Researcher: The starting design is a 78-residue minibinder against an IS607 family transposase from Gammaproteobacteria, possibly just one domain of it.

Target: MSKKYKIQKFAQLVGRSTSTLRRWDDERRLVAKRTFSNQRYYDDFDVCKVLQQQHDKQVEKKVVVYCRVSYRSQQKDLEYQLDAMRTFCLNRGLAVVQWVTEIAGGMNFKRPKFLALITDILQGKISQLYVAHKYRLARFGFDLIDYLAKQNNCEIIIANQEKL

Starting binder: DEEDEDEEEVALLFELAELVFKHLDKKGEDGKEIFEFLFKSFESFEKKFEKDGKVSKKLKKELERFLKKLEKAIKASQ

The two are predicted to dock like this:
């Protein structure tokens, strides 16, 4: 069922030189399958993989989990939040996410990690942002953050909406 | 999380608004709809604080000054 391509036809399909594909095979970046006569061949899955990787490099986006408590004395609560979010992400099949944790104690009016996260959202670098509850982002400013995220193709997902 | 969070949240809103101003200025967008959204959000927040009476005089003055800045930005983007 799967179509198979020798190196010259595969190179044409993905827009690369045969020398590049041989180098990628040698580097084990894209390992070619081999015939009995030891000739390289590729299948339709390989075509899709290369074309998808070229697309992903042009539009790179992150999936982020943000966890926050207000005070250093709440470190245990932060650990519980992290554990809950790990379980939530596993149940959704999310294998690779960036984790951002923040304690706003001492410098209560500034959240440097959160503000960096918002900057990344505004630059279109984040596709999904996961939080345990709305108030972990902001109590009064959530609707503004949600509006800005949607304008930049970022979906905010709240794991526990029962406290809404 | 519930202690003294109102002033922290207002400060966060100011930081968010400043980021939005910088972003729109960098992109050269007029931003009228976003400025109107910010104005309504801060105005609603100001009314909640007047009702509750829990905000410092310093923060109240900053909120009033910022609302005037937003009004000027909305008028300028006509």
């Amino acid at each position: 069922m799967s179509k198979k391509y020798k190196i010259q036809k595969f190179a044409q399909l993905v827009g690369r030189s045969t020398s590049t594909l041989r180098r990628w095979d040698d580097e084990r970046r894209l390992v070619a399958k081999r015939t009995f006569s030891n000739q390289r061949y590729y299948d339709d899955f390989d075509v899709c993989k290369v074309l998808q990787q070229q697309h992903d490099k042009q539009v790179e986006k992150k999936v982020v989990v943000y966890c926050r408590v207000s005070y250093r004395s709440q470190q245990k609560d932060l650990e519980y939040q992290l554990d809950a979010m790990r379980t939530f992400c596993l149940n959704r099949g999310l294998a690779v996410v960036q984790w951002v944790t923040e304690i706003a104690g001492g410098m209560n009016f500034k959240r440097p990690k959160f503000l960096a996260l918002i900057t990344d959202i505004l630059q279109g670098k984040i596709s999904q942002l996961y939080v345990a509850h709305k108030y972990r982002l902001a109590r009064f400013g959530f609707d503004l953050i949600d509006y800005l995220a949607k304008q930049n193709n970022c979906e905010i997902i709240i794991a526990n909406q029962e406290k809404l | 999380d519930e202690e003294d969070e109102d002033e922290e949240e207002v400060a966060l809103l100011f930081e968010l608004a400043e980021l939005v101003f910088k972003h729109l200025d960098k992109k050269g967008e007029d931003g009228k709809e976003i400025f109107e959204f910010l104005f309504k959000s801060f105005e609603s927040f100001e009314k909640k604080f007047e009702k509750d009476g829990k905000v410092s005089k310093k923060l109240k003055k900053e909120l009033e000054r910022f609302l005037k800045k937003l009004e000027k930005a909305i008028k300028a983007s006509q």

How does it sit?

Modeller: Every structure and binding effect here is computed, and none is measured. Binder helix 1 begins beside the target's loops, where the binder's E5 and D6 form salt bridges with R139. Its E9 pairs with R111 and hydrogen-bonds to the R139 backbone. Further along, binder residues L12, L16, L19, V20 and H23 cover a helical, hydrophobic target surface that includes F114, L115, I118, L122 and L148. Helix 2 lies against the target's F140, L144 and Y147.

Researcher: Edits are all on the binder, and each trial is compared with the incumbent, the best design so far. What does D6→Y + E8→M + E9→Y do in helix 1?

Modeller: It is predicted to diminish binding sharply. The salt bridges from D6 and E9 to target R139 and R111 cannot survive these edits, and E8 no longer lies beside F109 in any reliable pose. Losing acids at a positively charged site is a plausible cause, but the variant cannot be placed with confidence.

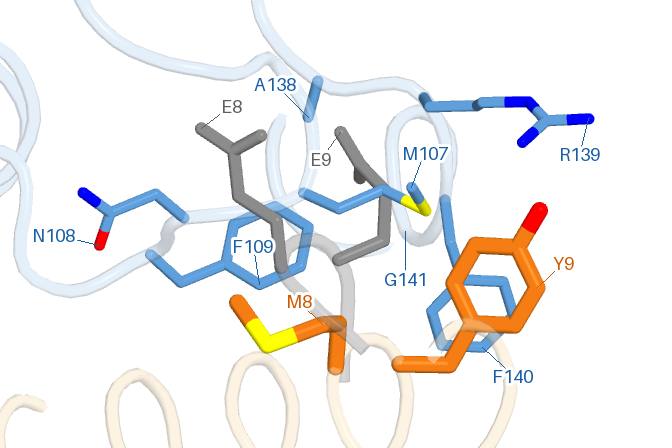
Binder edits E9→Y and E8→M near target F109 and A138 to G141, with old side chains gray, new ones orange and target residues blue, as in every close-up. Here and below, any dashes link polar atoms that lie close in one sampled model; the discussion ignores those that don't recur across predictions.

Researcher: And L19→R + L38→A, one in each interface helix?

Modeller: That ranks lower, and its placement is uncertain. L19 covers target L115 and I118, while L38 touches L144. Bringing charge to one greasy patch and trimming the side chain at another could each be costly.

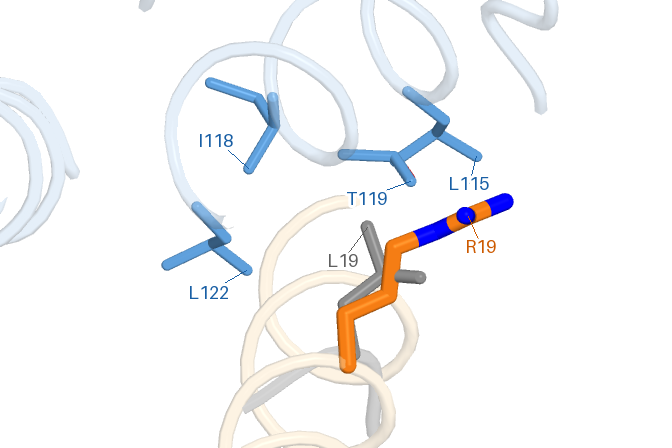
L19→R, laid onto the earlier pose, beside target L115, I118, T119 and L122.

Researcher: What about E5→D + E7→Y + F45→W?

Modeller: It scores about level with the incumbent. The shorter D5 gives up the salt bridge and only grazes target R139 and Y71. Y7 gains contact with F109, and the larger W45 spans G141 as well as F140. Gains and losses may cancel, and the starting design stays.

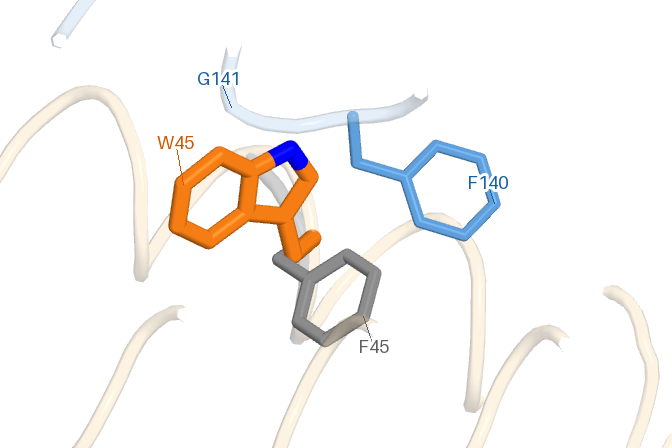
F45→W beside target F140 and G141.

Researcher: How does E3→Y + D6→K fare at the start of helix 1?

Modeller: Predicted binding is essentially unchanged, so neither edit is kept. Position 3 has no lasting target contact either way. K6 loses the salt bridge to R139 but still touches F140, which the binder's K48 leaves. Tolerating a charge reversal suggests that this bridge is dispensable.

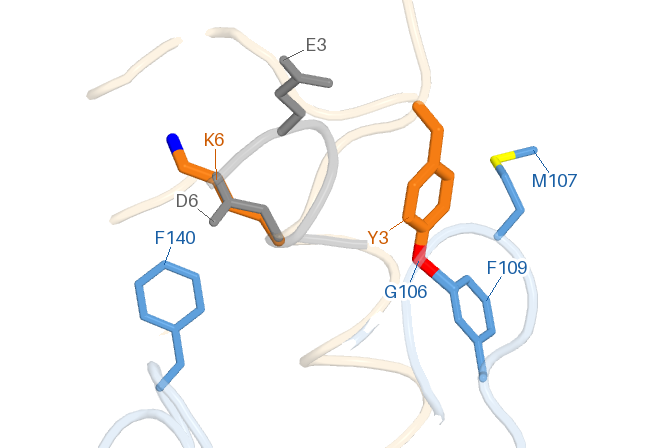
D6→K and E3→Y with target G106, M107, F109 and F140.

Researcher: And H23→F + E71→A, in helices 1 and 3?

Modeller: This design is more likely to bind, by the model, and becomes the incumbent. H23 touches target L122, whereas F23 also reaches Q123, and its nonpolar ring should suit the leucine better. Position 71 stays off the interface, though its effect is not separated out. Elsewhere, the binder's E9 gains a hydrogen bond to the G141 backbone, V10 meets F140 and L12 meets L115, while L19 leaves I118.

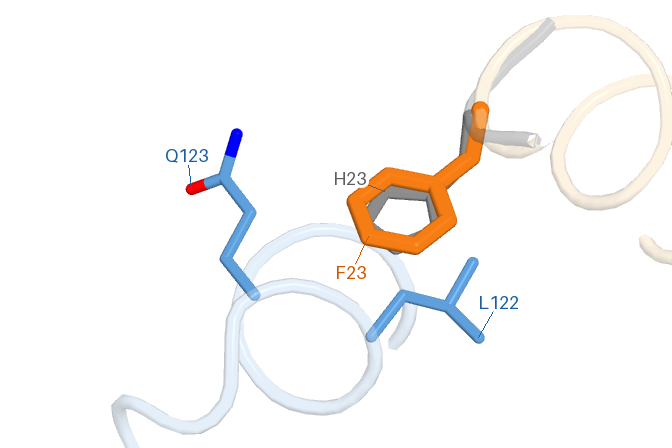
H23→F beside target L122 and Q123.

Researcher: What happens with F23→E + F37→Y?

Modeller: It underperforms badly in silico. E23 loses hold of target L122 and Q123, and the bond from E9 to G141 goes too. Y37 retains L144 and Y147 and adds D143. Swapping a ring for an acid beside a leucine seems the likelier problem, although the tyrosine's hydroxyl may contribute.

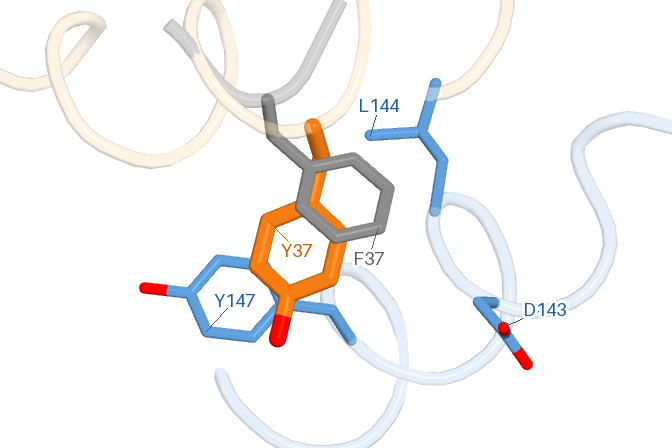
F37→Y beside target D143, L144 and Y147.

Researcher: How about D4→Q + V10→I + L13→Y, all in helix 1?

Modeller: It scores below the incumbent. Position 4 remains free, and I10 loses the contact V10 has with target F140. Y13 extends from G141 to F140 and L144, but E9 loses A138 and its bond to G141. The bulky ring may be nudging the helix off the loop.

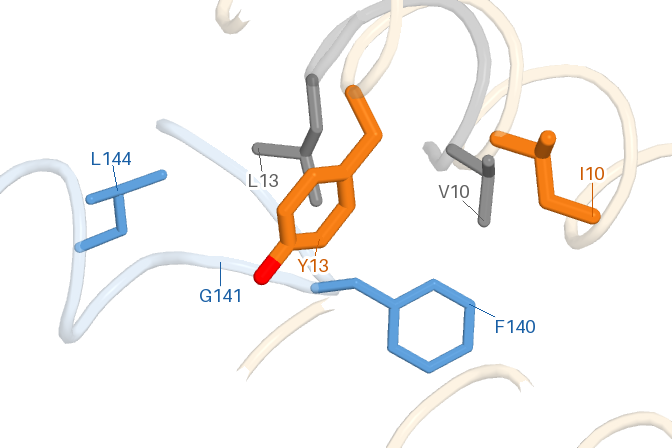
L13→Y and V10→I near target F140, G141 and L144.

Researcher: And E9→R + S41→D?

Modeller: The variant is much less likely to bind, by the model, and has no dependable pose. In the incumbent, E9 hydrogen-bonds to the target backbone at R139, F140 and G141. A carboxylate can accept bonds from backbone NH groups, which arginine's side chain cannot. S41 lies against L144, probably a poor neighbour for an acid as well.

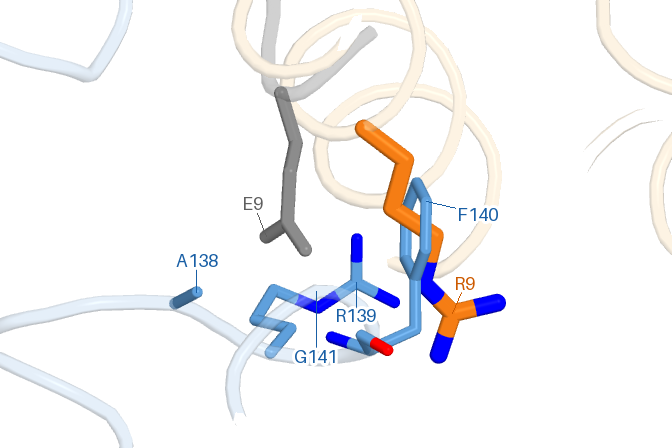
E9→R, laid onto the earlier pose, beside target A138 to G141.

Researcher: What comes of D6→N + L16→V + L19→I?

Modeller: The set is predicted to boost binding, and all three edits carry forward. N6 replaces the salt bridge to target R139 with a hydrogen bond and leaves F140. The smaller V16 keeps I118 but lets go of L144 and L148. I19 adds I118 to its L115 contact, and the binder's F42 now meets L144. The helices may settle more snugly, but no single edit can be credited.

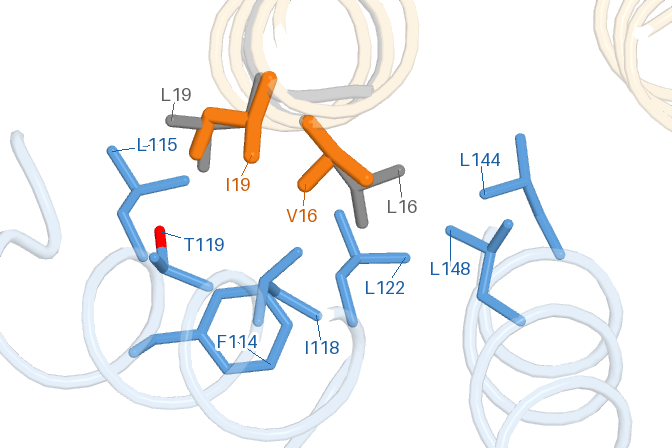
L16→V and L19→I with target F114, L115, I118, L144 and L148.

Researcher: What about E9→D + D30→Y, the latter in a binder loop?

Modeller: It ranks far lower. D9 forms a salt bridge with target R139 but loses the backbone hydrogen bonds and the A138 contact. The bridge from E5 to R139 also goes, and Y30 merely brushes Q151. Aspartate keeps the charge but is one carbon shorter, perhaps too short to reach the loop's backbone.

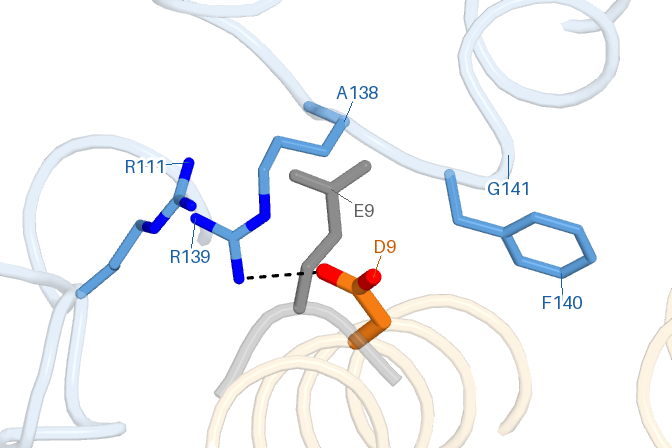
E9→D near target R111 and A138 to G141.

Researcher: And E5→D + E8→P + F42→I?

Modeller: That scores well below the incumbent. D5 loses the R139 salt bridge, I42 fails to reach target L144 as F42 does, and E9 loses its bond to G141. P8 still touches F109, but proline lacks the backbone NH a helix needs and may distort the turn holding E9. Since E5→D also appears in a neutral trial, the other edits are stronger suspects.

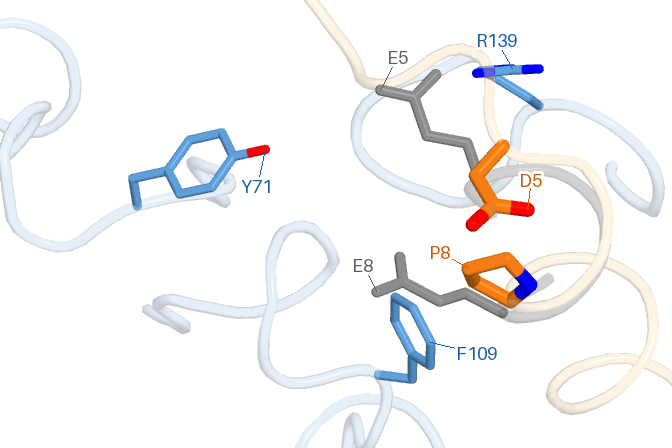
E8→P and E5→D near target Y71, F109 and R139.

Researcher: How does L12→A + E15→Y + K48→I do?

Modeller: It is predicted to diminish binding greatly. L12 nestles among target R111, F114 and L115, whereas A12 only skims K110 and L115. Y15 keeps L115 and adds K110, and position 48 has no stable contact before or after. E9 gains a bridge to R111 but loses its bond to G141. The space left by the leucine probably matters.

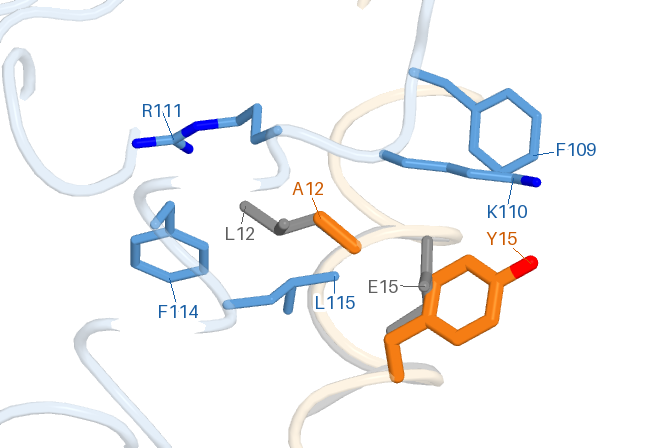
L12→A and E15→Y near target K110, R111, F114 and L115.

Researcher: What about V16→K + I19→Y + F42→H?

Modeller: It falls far below the incumbent in silico, with no trustworthy placement. V16 and I19 cover target I118, I19 also covers L115, and F42 meets L144. A charge, a bulky ring and a more polar ring arrive together on this hydrophobic surface, and any of them could disrupt it.

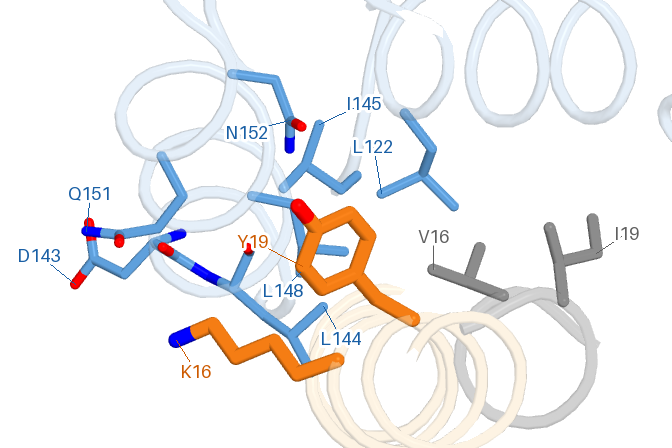
V16→K and I19→Y, laid onto the earlier pose, with target L122, L144, I145 and L148.

Researcher: And V10→L + E64→H, in helices 1 and 3?

Modeller: The pair outperforms the incumbent in silico and takes its place. L10 touches target F140 more faintly than V10 does, and position 64 is off the interface in both. The contacts do not explain the gain. Leucine favors helices more than valine does, which is one possibility.

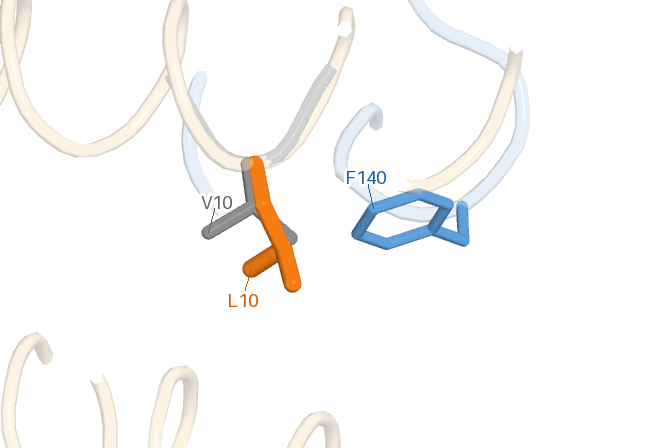
V10→L beside target F140.

Researcher: What does D4→Q + E9→D do?

Modeller: It ranks lower. Q4, unlike D4, makes slight contact with target G106 and M107. D9 again exchanges the backbone hydrogen bonds for an R139 salt bridge, and the binder's S41 and F42 leave L144. That repeat supports the idea that length matters at position 9.

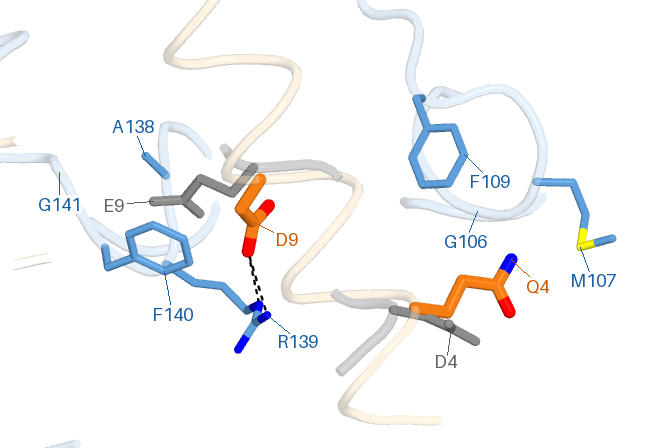
E9→D and D4→Q near target G106, M107 and A138 to G141.

Researcher: And V20→A + F21→I, later in helix 1?

Modeller: There is little predicted difference, so the incumbent stays. A20 keeps target L148 but loses L122, and position 21 makes no regular contact either way. The binder's I19 picks up L122, F23 reaches T119 and L13 reaches I145, so nearby residues may compensate for the smaller side chain.

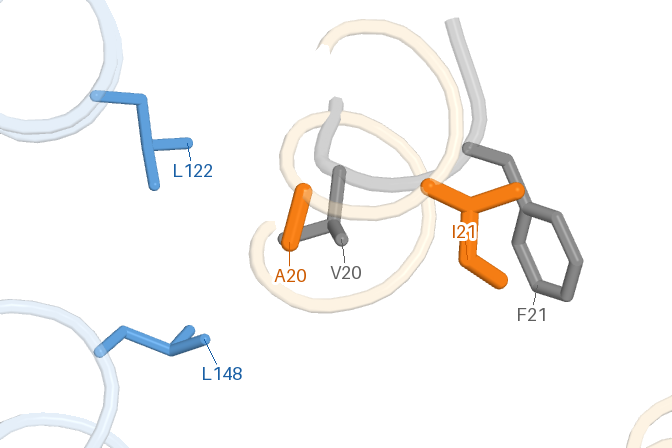
V20→A and F21→I with target L122 and L148.

Researcher: How about E8→N + L12→T?

Modeller: It is less likely to bind, by the model. N8 stays against target F109 and adds a hydrogen bond to the G106 backbone. T12 retains F114 but loses R111 and L115. As with alanine, a smaller residue seems unable to fill the leucine's place.

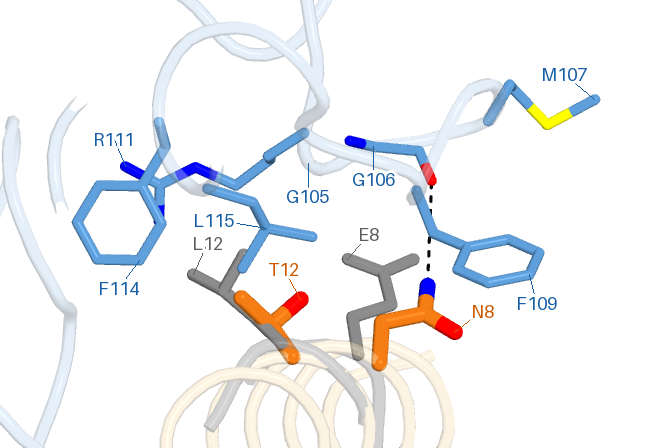
L12→T and E8→N near target G106, F109, R111, F114 and L115.

Researcher: And E9→D + E15→N + K27→R?

Modeller: It underperforms by a wide margin in silico. N15 still touches target L115, and position 27 stays clear of the target. D9 once more bridges to R139 without the backbone bonds, while S41 and F42 lose L144. E9→D is never tested alone, but every trial containing it ranks lower.

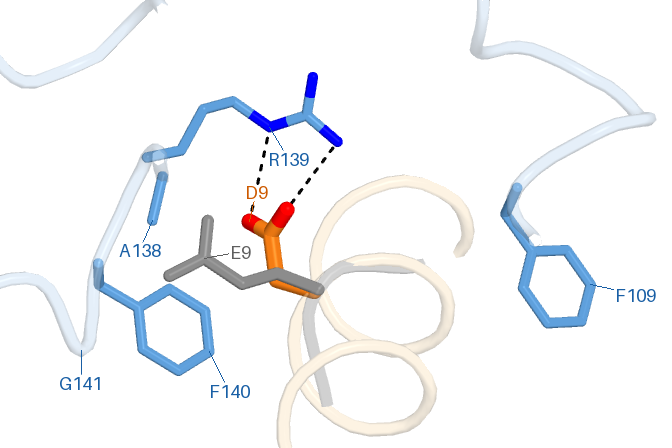
E9→D near target F109 and A138 to G141.

Researcher: Which design comes out best overall?

Modeller: The one carrying D6→N + V10→L + L16→V + L19→I + H23→F + E64→H + E71→A. It ranks far higher than the start, and its interface is predicted with confidence.

Final binder: DEEDENEEELALLFEVAEIVFKFLDKKGEDGKEIFEFLFKSFESFEKKFEKDGKVSKKLKKELHRFLKKLAKAIKASQ

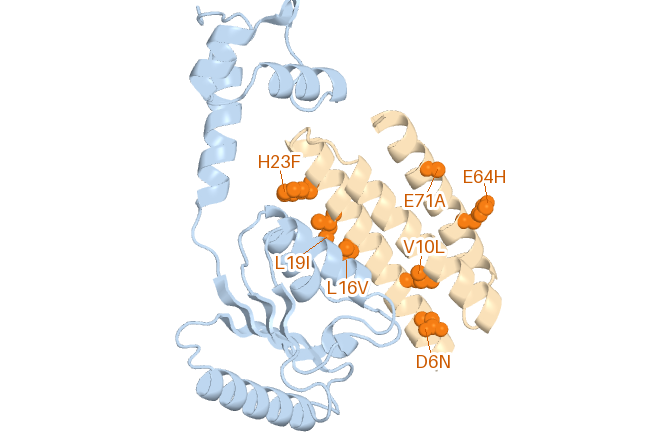
The final complex, with the target pale blue, the binder pale orange and side chains that differ from the start as orange spheres.

Researcher: So what does this target want from a binder?

Modeller: The predictions favor glutamate at binder position 9, apparently for its reach to the target backbone at R139, F140 and G141. Salt bridges to R139 look more negotiable, and neutral asparagine serves at 6. On the target's hydrophobic face, they favor leucine at 12, compact aliphatic residues at 16 and 19, a small nonpolar one at 20, and phenylalanine at 23 against L122. Helix 2 completes the interface, with F37, L38, S41 and F42 around target L144, and F45 and F49 against F140.

Because edits come in groups, the cautions are inferences. The predictions disfavor replacing E9, even with aspartate, shrinking L12, putting proline at 8, adding bulky tyrosine at 13 or 19, and bringing charge to positions 16, 19, 23 or 41, which face the target's hydrophobic residues.